Scientist: The surface this nanobody covers is a patch of helix and adjoining loop on a phage integrase SAM-like domain-containing protein from an unclassified Flavonifractor.

The target sequence, possibly a single domain, is: MTLKEYIVYWQEVYDKKQSRPTTYAAHGYLFKNHILPRLGEVLLEELTAEQVGDFLEERKHFGGHRPESPEYPGLGEHTMRHIHRLLQQCLDQAIRDGLIAENPARVFHYHR

The starting nanobody is: EVQLVESGGGLVQAGGSLRLSCVASGINISGKNFAWYRQPPGNERDWVATIFPRQINYADSVKGRFTVSRDNAKNTLYLQMNSLEPEDTATYYCWDIGNNIWGQGTLVTVSS

Colleague: Every structure and outcome here is a computed prediction, with no laboratory measurement behind it. Numbering runs sequentially along each chain, without an antibody scheme. At the start, the binder's Thr50, Phe52, Trp95 and Ile97 surround target Tyr9, while its framework covers target Glu12 and Val13. Each design mutates the parent, the best binder so far.

Scientist: Is N33Y with T50I bad news for binding?

Colleague: Yes, very bad news in the prediction. The binder's Asn33 in CDR1 rests against target Met1, and its Thr50 in CDR2 hydrogen-bonds to target Tyr9. Isoleucine cannot make that bond and tyrosine adds bulk, so either could explain why no reliable pose emerges.

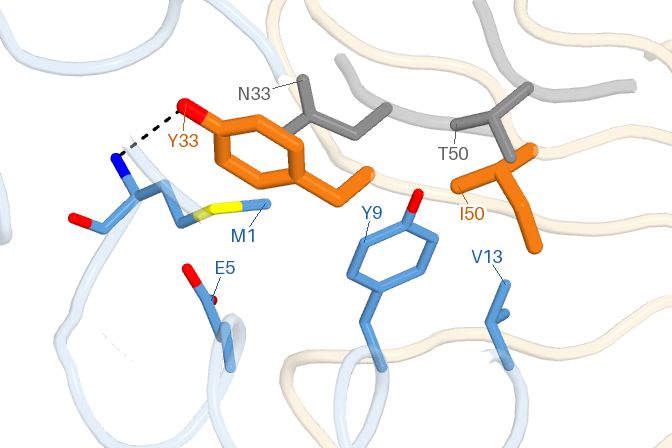
N33Y and T50I near target Met1 and Tyr9, with old side chains gray, new ones orange and target residues blue. The close-ups each come from a single predicted structure, whose polar contacts are dashed; the text counts only contacts that most of the models share.

Scientist: Does F52N leave affinity intact?

Colleague: No, predicted affinity drops sharply. The binder's Phe52 in CDR2 lies against target Tyr9, Asp97 and Leu99. Small, polar asparagine probably cannot fill that largely hydrophobic space, and the binder has no dependable placement.

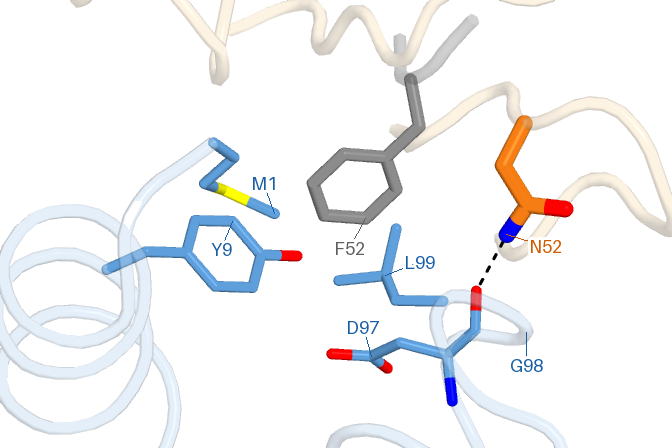
F52N near target Tyr9, Asp97 and Leu99.

Scientist: Do Q55R and I56L give the target a stronger partner?

Colleague: Yes, a stronger one is predicted, and it becomes the parent. In CDR2, Gln55 simply touches target Asp97, whereas Arg55 hydrogen-bonds to its backbone, though the binder's Phe52 loses contact with that aspartate. Neither residue at 56 steadily meets the target. The new bond is a plausible cause, but the mutations arrive together.

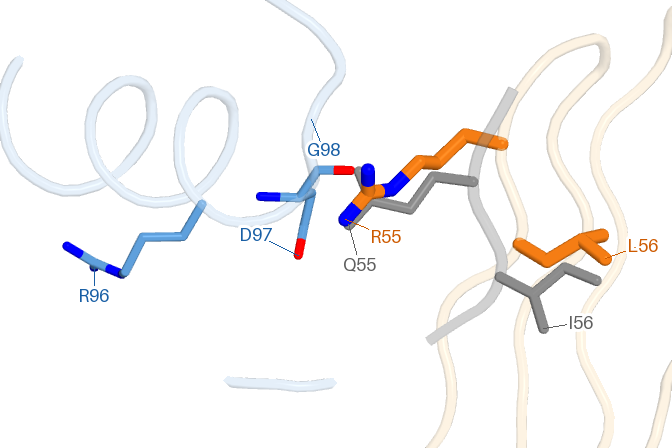
Q55R and I56L near target Arg96, Asp97 and Gly98.

Scientist: Is T50Y with R55I bad news?

Colleague: Neither good nor bad, by prediction, so the parent stays. The pose shifts: the binder's Tyr50 spreads over target Tyr9, Glu12 and Val13, and its Ile55 meets target Tyr9, Asp97 and Leu99. Both old hydrogen bonds go, as does one from binder Tyr37, while binder Asn33 gains one to target Glu5. The gains and losses seem to cancel.

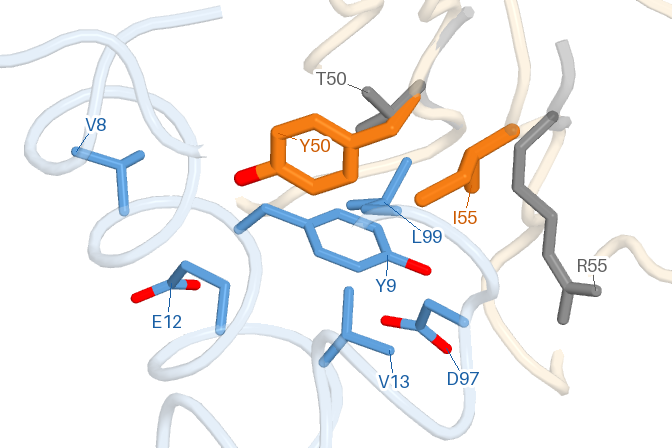
T50Y and R55I near target Tyr9, Val13 and Asp97, with the old binder laid onto the new pose.

Scientist: Does affinity survive F52W with N57R?

Colleague: No, modelled affinity falls steeply, with no trustworthy pose. In the parent, Phe52 nestles among target Met1, Tyr9 and Leu99, and Asn57 in CDR2 hydrogen-bonds to the backbone of target Asp97. Both replacements are larger, and either may crowd the site.

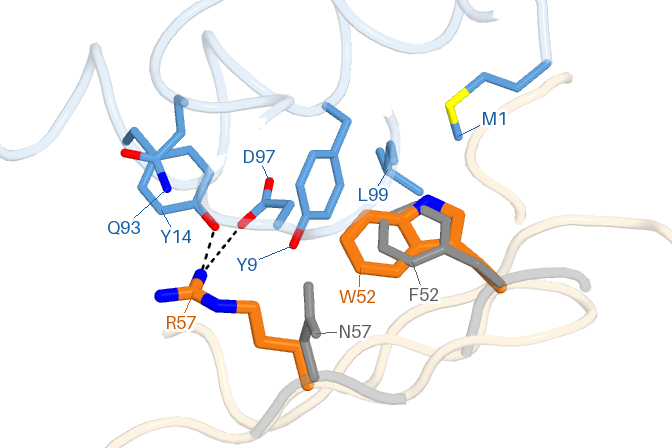
F52W and N57R near target Met1, Tyr9, Asp97 and Leu99.

Scientist: Does R54L make a stronger partner?

Colleague: No, a weaker one is predicted. The binder's Arg54 in CDR2 forms a salt bridge with target Glu45 in the starting design, but has no steady contact in this parent, and neither does leucine. Contacts don't explain the drop, though losing the positive charge might.

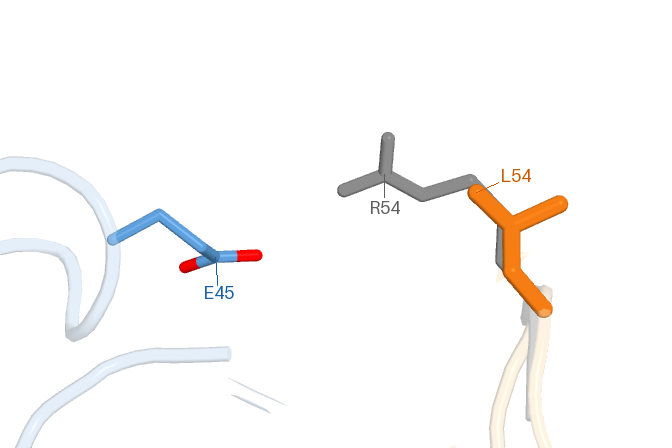
R54L with target Glu45.

Scientist: Is N33Q with G98Y bad news?

Colleague: Yes, the predicted loss is large, and the pose becomes uncertain. The binder's Asn33 touches target Met1, and its Gly98 in CDR3 only grazes target Glu5. Both positions grow, perhaps beyond the available room, but I can't separate their effects.

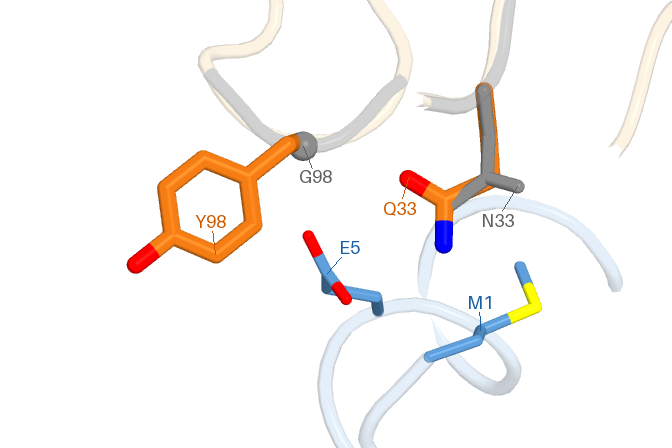
N33Q and G98Y near target Met1 and Glu5, with the variant laid onto the parent's pose.

Scientist: Do P53S and G98L leave affinity intact?

Colleague: Predicted affinity actually increases, and both are carried forward. The binder's Leu98 settles against target Glu5, which glycine hardly reaches, and its Asn33 gains a hydrogen bond to that glutamate. Leucine may suit the nonpolar stem of the glutamate side chain. Neither residue at 53 in CDR2 makes steady contact, but serine could contribute by changing the loop's flexibility.

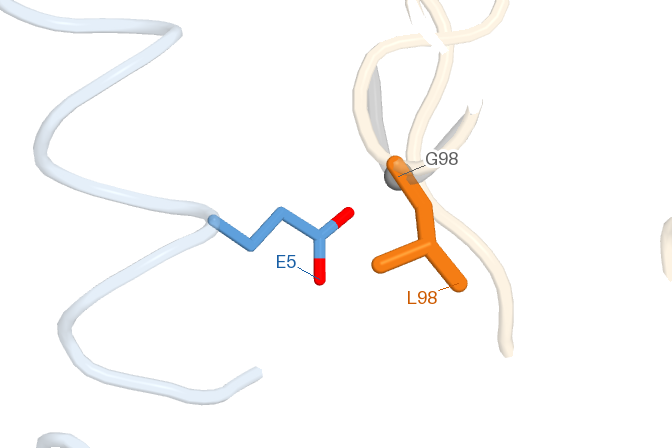
G98L beside target Glu5.

Scientist: Does N57L give the target a stronger partner?

Colleague: Yes, it is modelled as stronger and becomes the parent. The binder's Leu57 gives up asparagine's hydrogen bond to the backbone of target Asp97 and leans against that residue instead, while its Arg55 gains contact with target Leu99. Close packing seems to be worth more here than the bond.

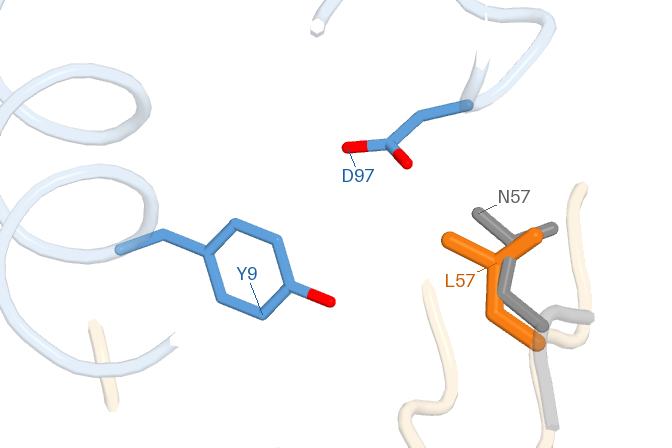
N57L near target Tyr9 and Asp97.

Scientist: Is L57Y bad news?

Colleague: Yes, very bad by prediction. Leucine's contact with target Asp97 gives way to an interface that can't be placed with confidence. A rigid aromatic ring is probably too big for a spot that accepts asparagine and leucine.

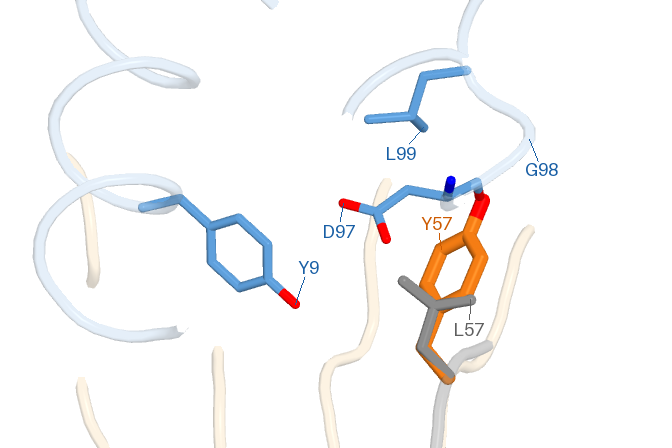
L57Y near target Tyr9 and Asp97, with the variant laid onto the parent's pose.

Scientist: Is affinity preserved with N33S and L98G?

Colleague: No, computed affinity drops. The binder's Asn33 and Leu98 both engage target Glu5, the asparagine through a hydrogen bond. Ser33 merely brushes target Met1, and Gly98 scarcely reaches the glutamate. Shortening both side chains apparently loosens this edge of the interface.

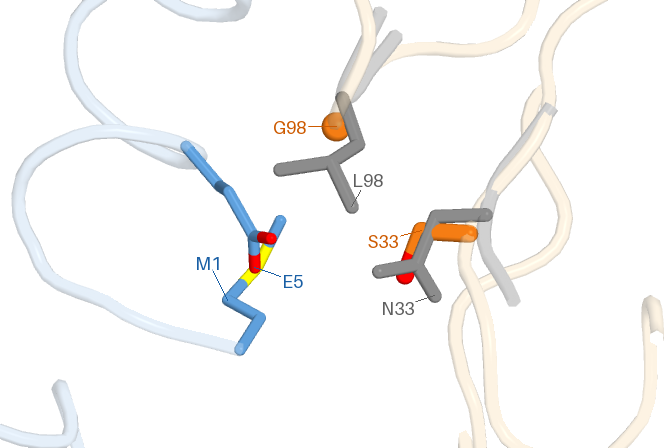
N33S and L98G near target Met1 and Glu5.

Scientist: Do N33L and R55A make a stronger partner?

Colleague: No, a far weaker one is predicted, with no settled pose. Leucine cannot reproduce the hydrogen bond from binder Asn33 to target Glu5. Alanine lacks the reach of binder Arg55, which bonds to the backbone of target Asp97 and lies along target Gly98 and Leu99. Either loss could matter.

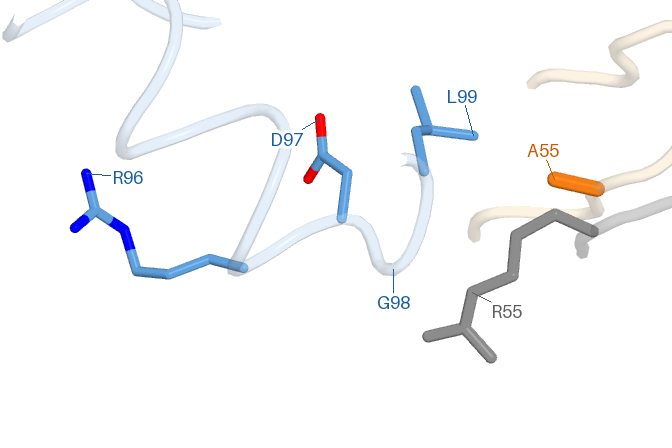
R55A near target Asp97, Gly98 and Leu99.

Scientist: Is F52M with I97V bad news?

Colleague: Yes, predicted binding suffers badly, and the placement is unreliable. The binder's Phe52 and its Ile97 in CDR3 both press against target Tyr9. Methionine gives up the flat ring and valine is a carbon shorter, so staying hydrophobic seems insufficient for at least one of them.

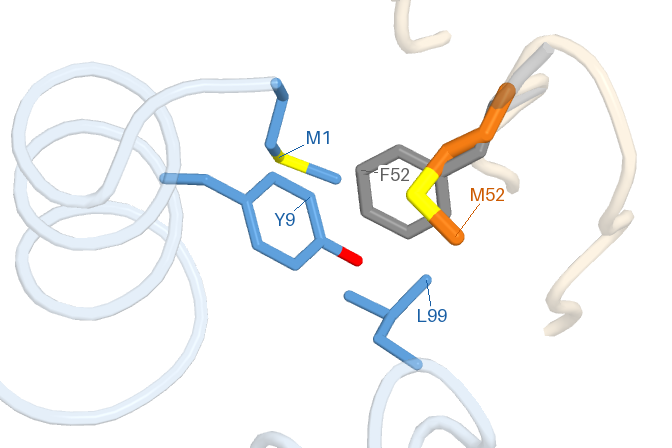
F52M near target Met1, Tyr9 and Leu99, with the variant laid onto the parent's pose.

Scientist: Do T50I and L57D leave affinity intact?

Colleague: No, expected affinity plunges, and no convincing pose remains. Isoleucine removes the hydroxyl with which binder Thr50 bonds to target Tyr9. Aspartate puts a negative charge where binder Leu57 meets target Asp97, also negative. Both are plausible causes.

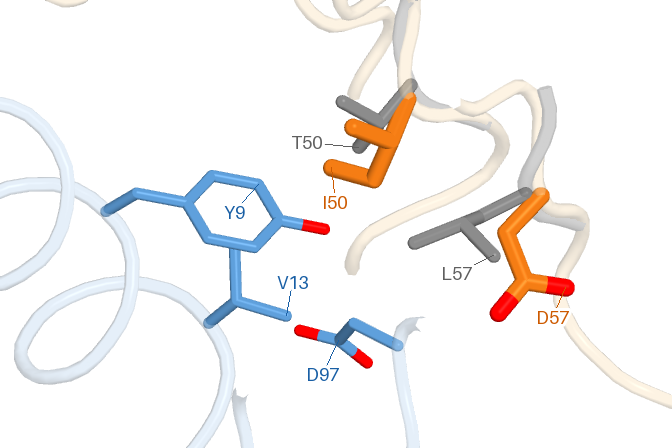
T50I and L57D near target Tyr9 and Asp97, with the variant laid onto the parent's pose.

Scientist: Do F52W and L98D give a stronger partner?

Colleague: No, a much weaker one in the prediction, without a clear pose. Tryptophan may overfill the space binder Phe52 occupies among target Met1, Tyr9 and Leu99. Aspartate may be repelled by target Glu5, which binder Leu98 covers.

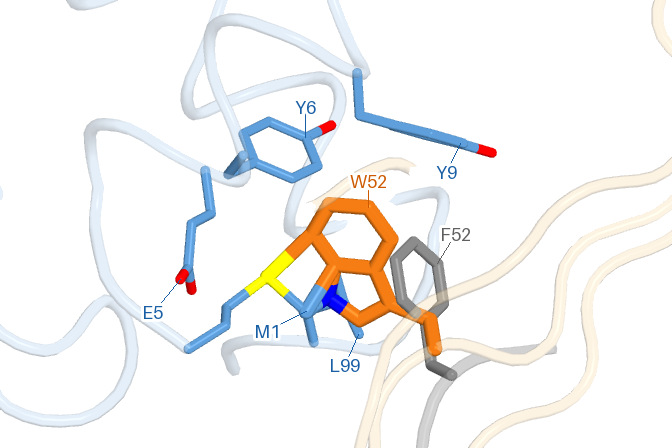
F52W near target Met1, Tyr9 and Leu99.

Scientist: Is R54F with L98Y bad news?

Colleague: Yes, the modelled decline is large. Yet the binder's Tyr98 still contacts target Glu5, as leucine does, and position 54 still has no steady partner. The contacts leave this unexplained, although R54L also removes that charge and fares worse.

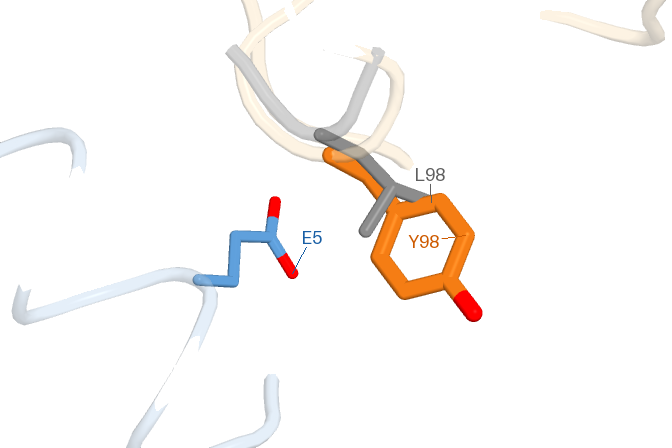
L98Y beside target Glu5.

Scientist: Does R54K leave affinity intact?

Colleague: Yes, predicted affinity is about the same, and the parent stays. Neither arginine nor lysine holds a steady contact. Since lysine is tolerated and leucine costs something, I infer that positive charge helps, perhaps through longer-range attraction to the acidic target surface.

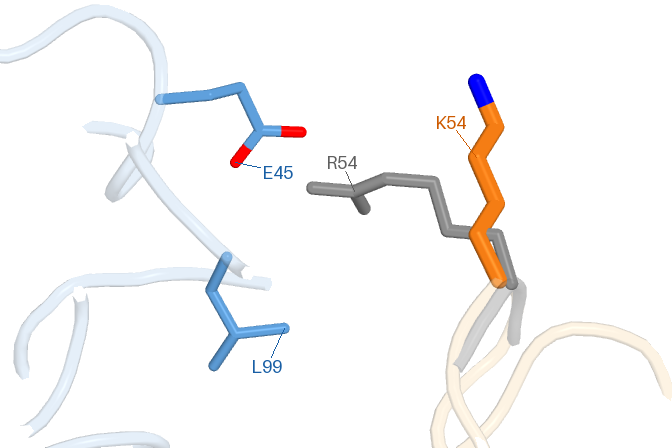
R54K with target Glu45 and Leu99.

Scientist: Does I97L make a stronger partner?

Colleague: No, it is predicted to be far weaker. Both side chains touch target Tyr9, so contacts alone don't explain it. Isoleucine branches closer to the backbone, and that shape may matter for the fit or for the conformation of CDR3.

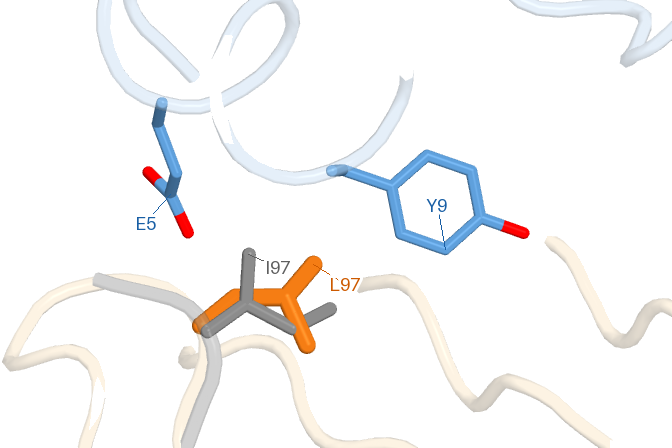
I97L near target Glu5 and Tyr9.

Scientist: Is F52L with L57N bad news?

Colleague: Yes, very bad in the prediction, with the pose left in doubt. The binder loses its ring against target Met1, Tyr9 and Leu99, and its leucine against target Asp97. Earlier parents hold a pose with Asn57, so I suspect F52L more, though it isn't isolated.

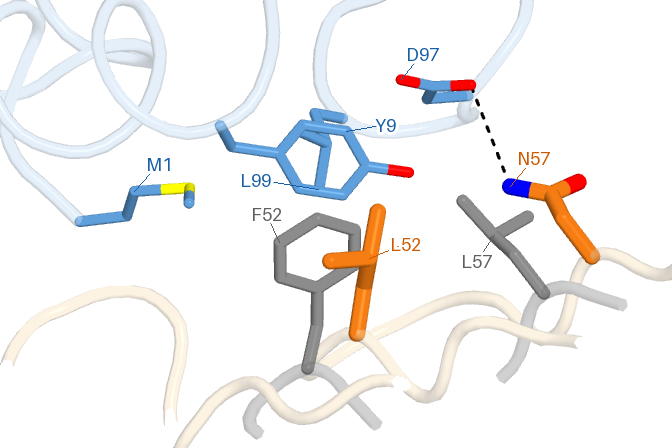
F52L and L57N near target Met1, Tyr9, Asp97 and Leu99.

Scientist: Which design is best overall?

Colleague: The one carrying P53S, Q55R, I56L, N57L and G98L. It is predicted to bind far better than the starting nanobody, with a confidently modelled interface.

Its sequence is: EVQLVESGGGLVQAGGSLRLSCVASGINISGKNFAWYRQPPGNERDWVATIFSRRLLYADSVKGRFTVSRDNAKNTLYLQMNSLEPEDTATYYCWDILNNIWGQGTLVTVSS

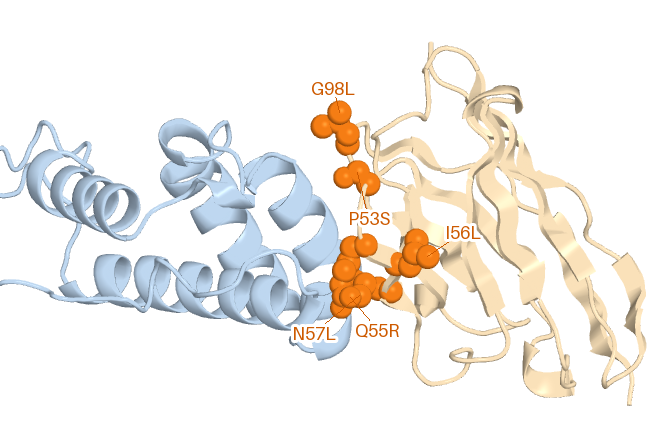
The final complex, with the target pale blue, the binder pale orange and side chains that differ from the start as orange spheres.

Scientist: What does this target want from a binder?

Colleague: The predictions favor a close fit around target Tyr9, from the binder's Phe52, Ile97 and Trp95, plus a hydrogen bond from its Thr50. Tyrosine at 50 breaks even when paired with isoleucine at 55. At the target's Asp97 to Leu99, they favor the long, hydrogen-bonding Arg55 and the medium-sized, nonpolar Leu57. At target Glu5, they favor Asn33 as a hydrogen-bond donor and Leu98 for packing. The binder's Tyr37, Trp47 and Trp102 cover target Glu12 and Val13, though no design tests them, or Trp95.

The predictions also favor keeping a positive charge at binder position 54, and argue against asparagine at 52, tyrosine at 57 and even leucine at 97. With less certainty, because the mutations come in pairs, they disfavor other replacements of the binder's Phe52 or Asn33, isoleucine at 50, tyrosine at 98, and aspartate at 57 or 98, facing the target's own acidic residues.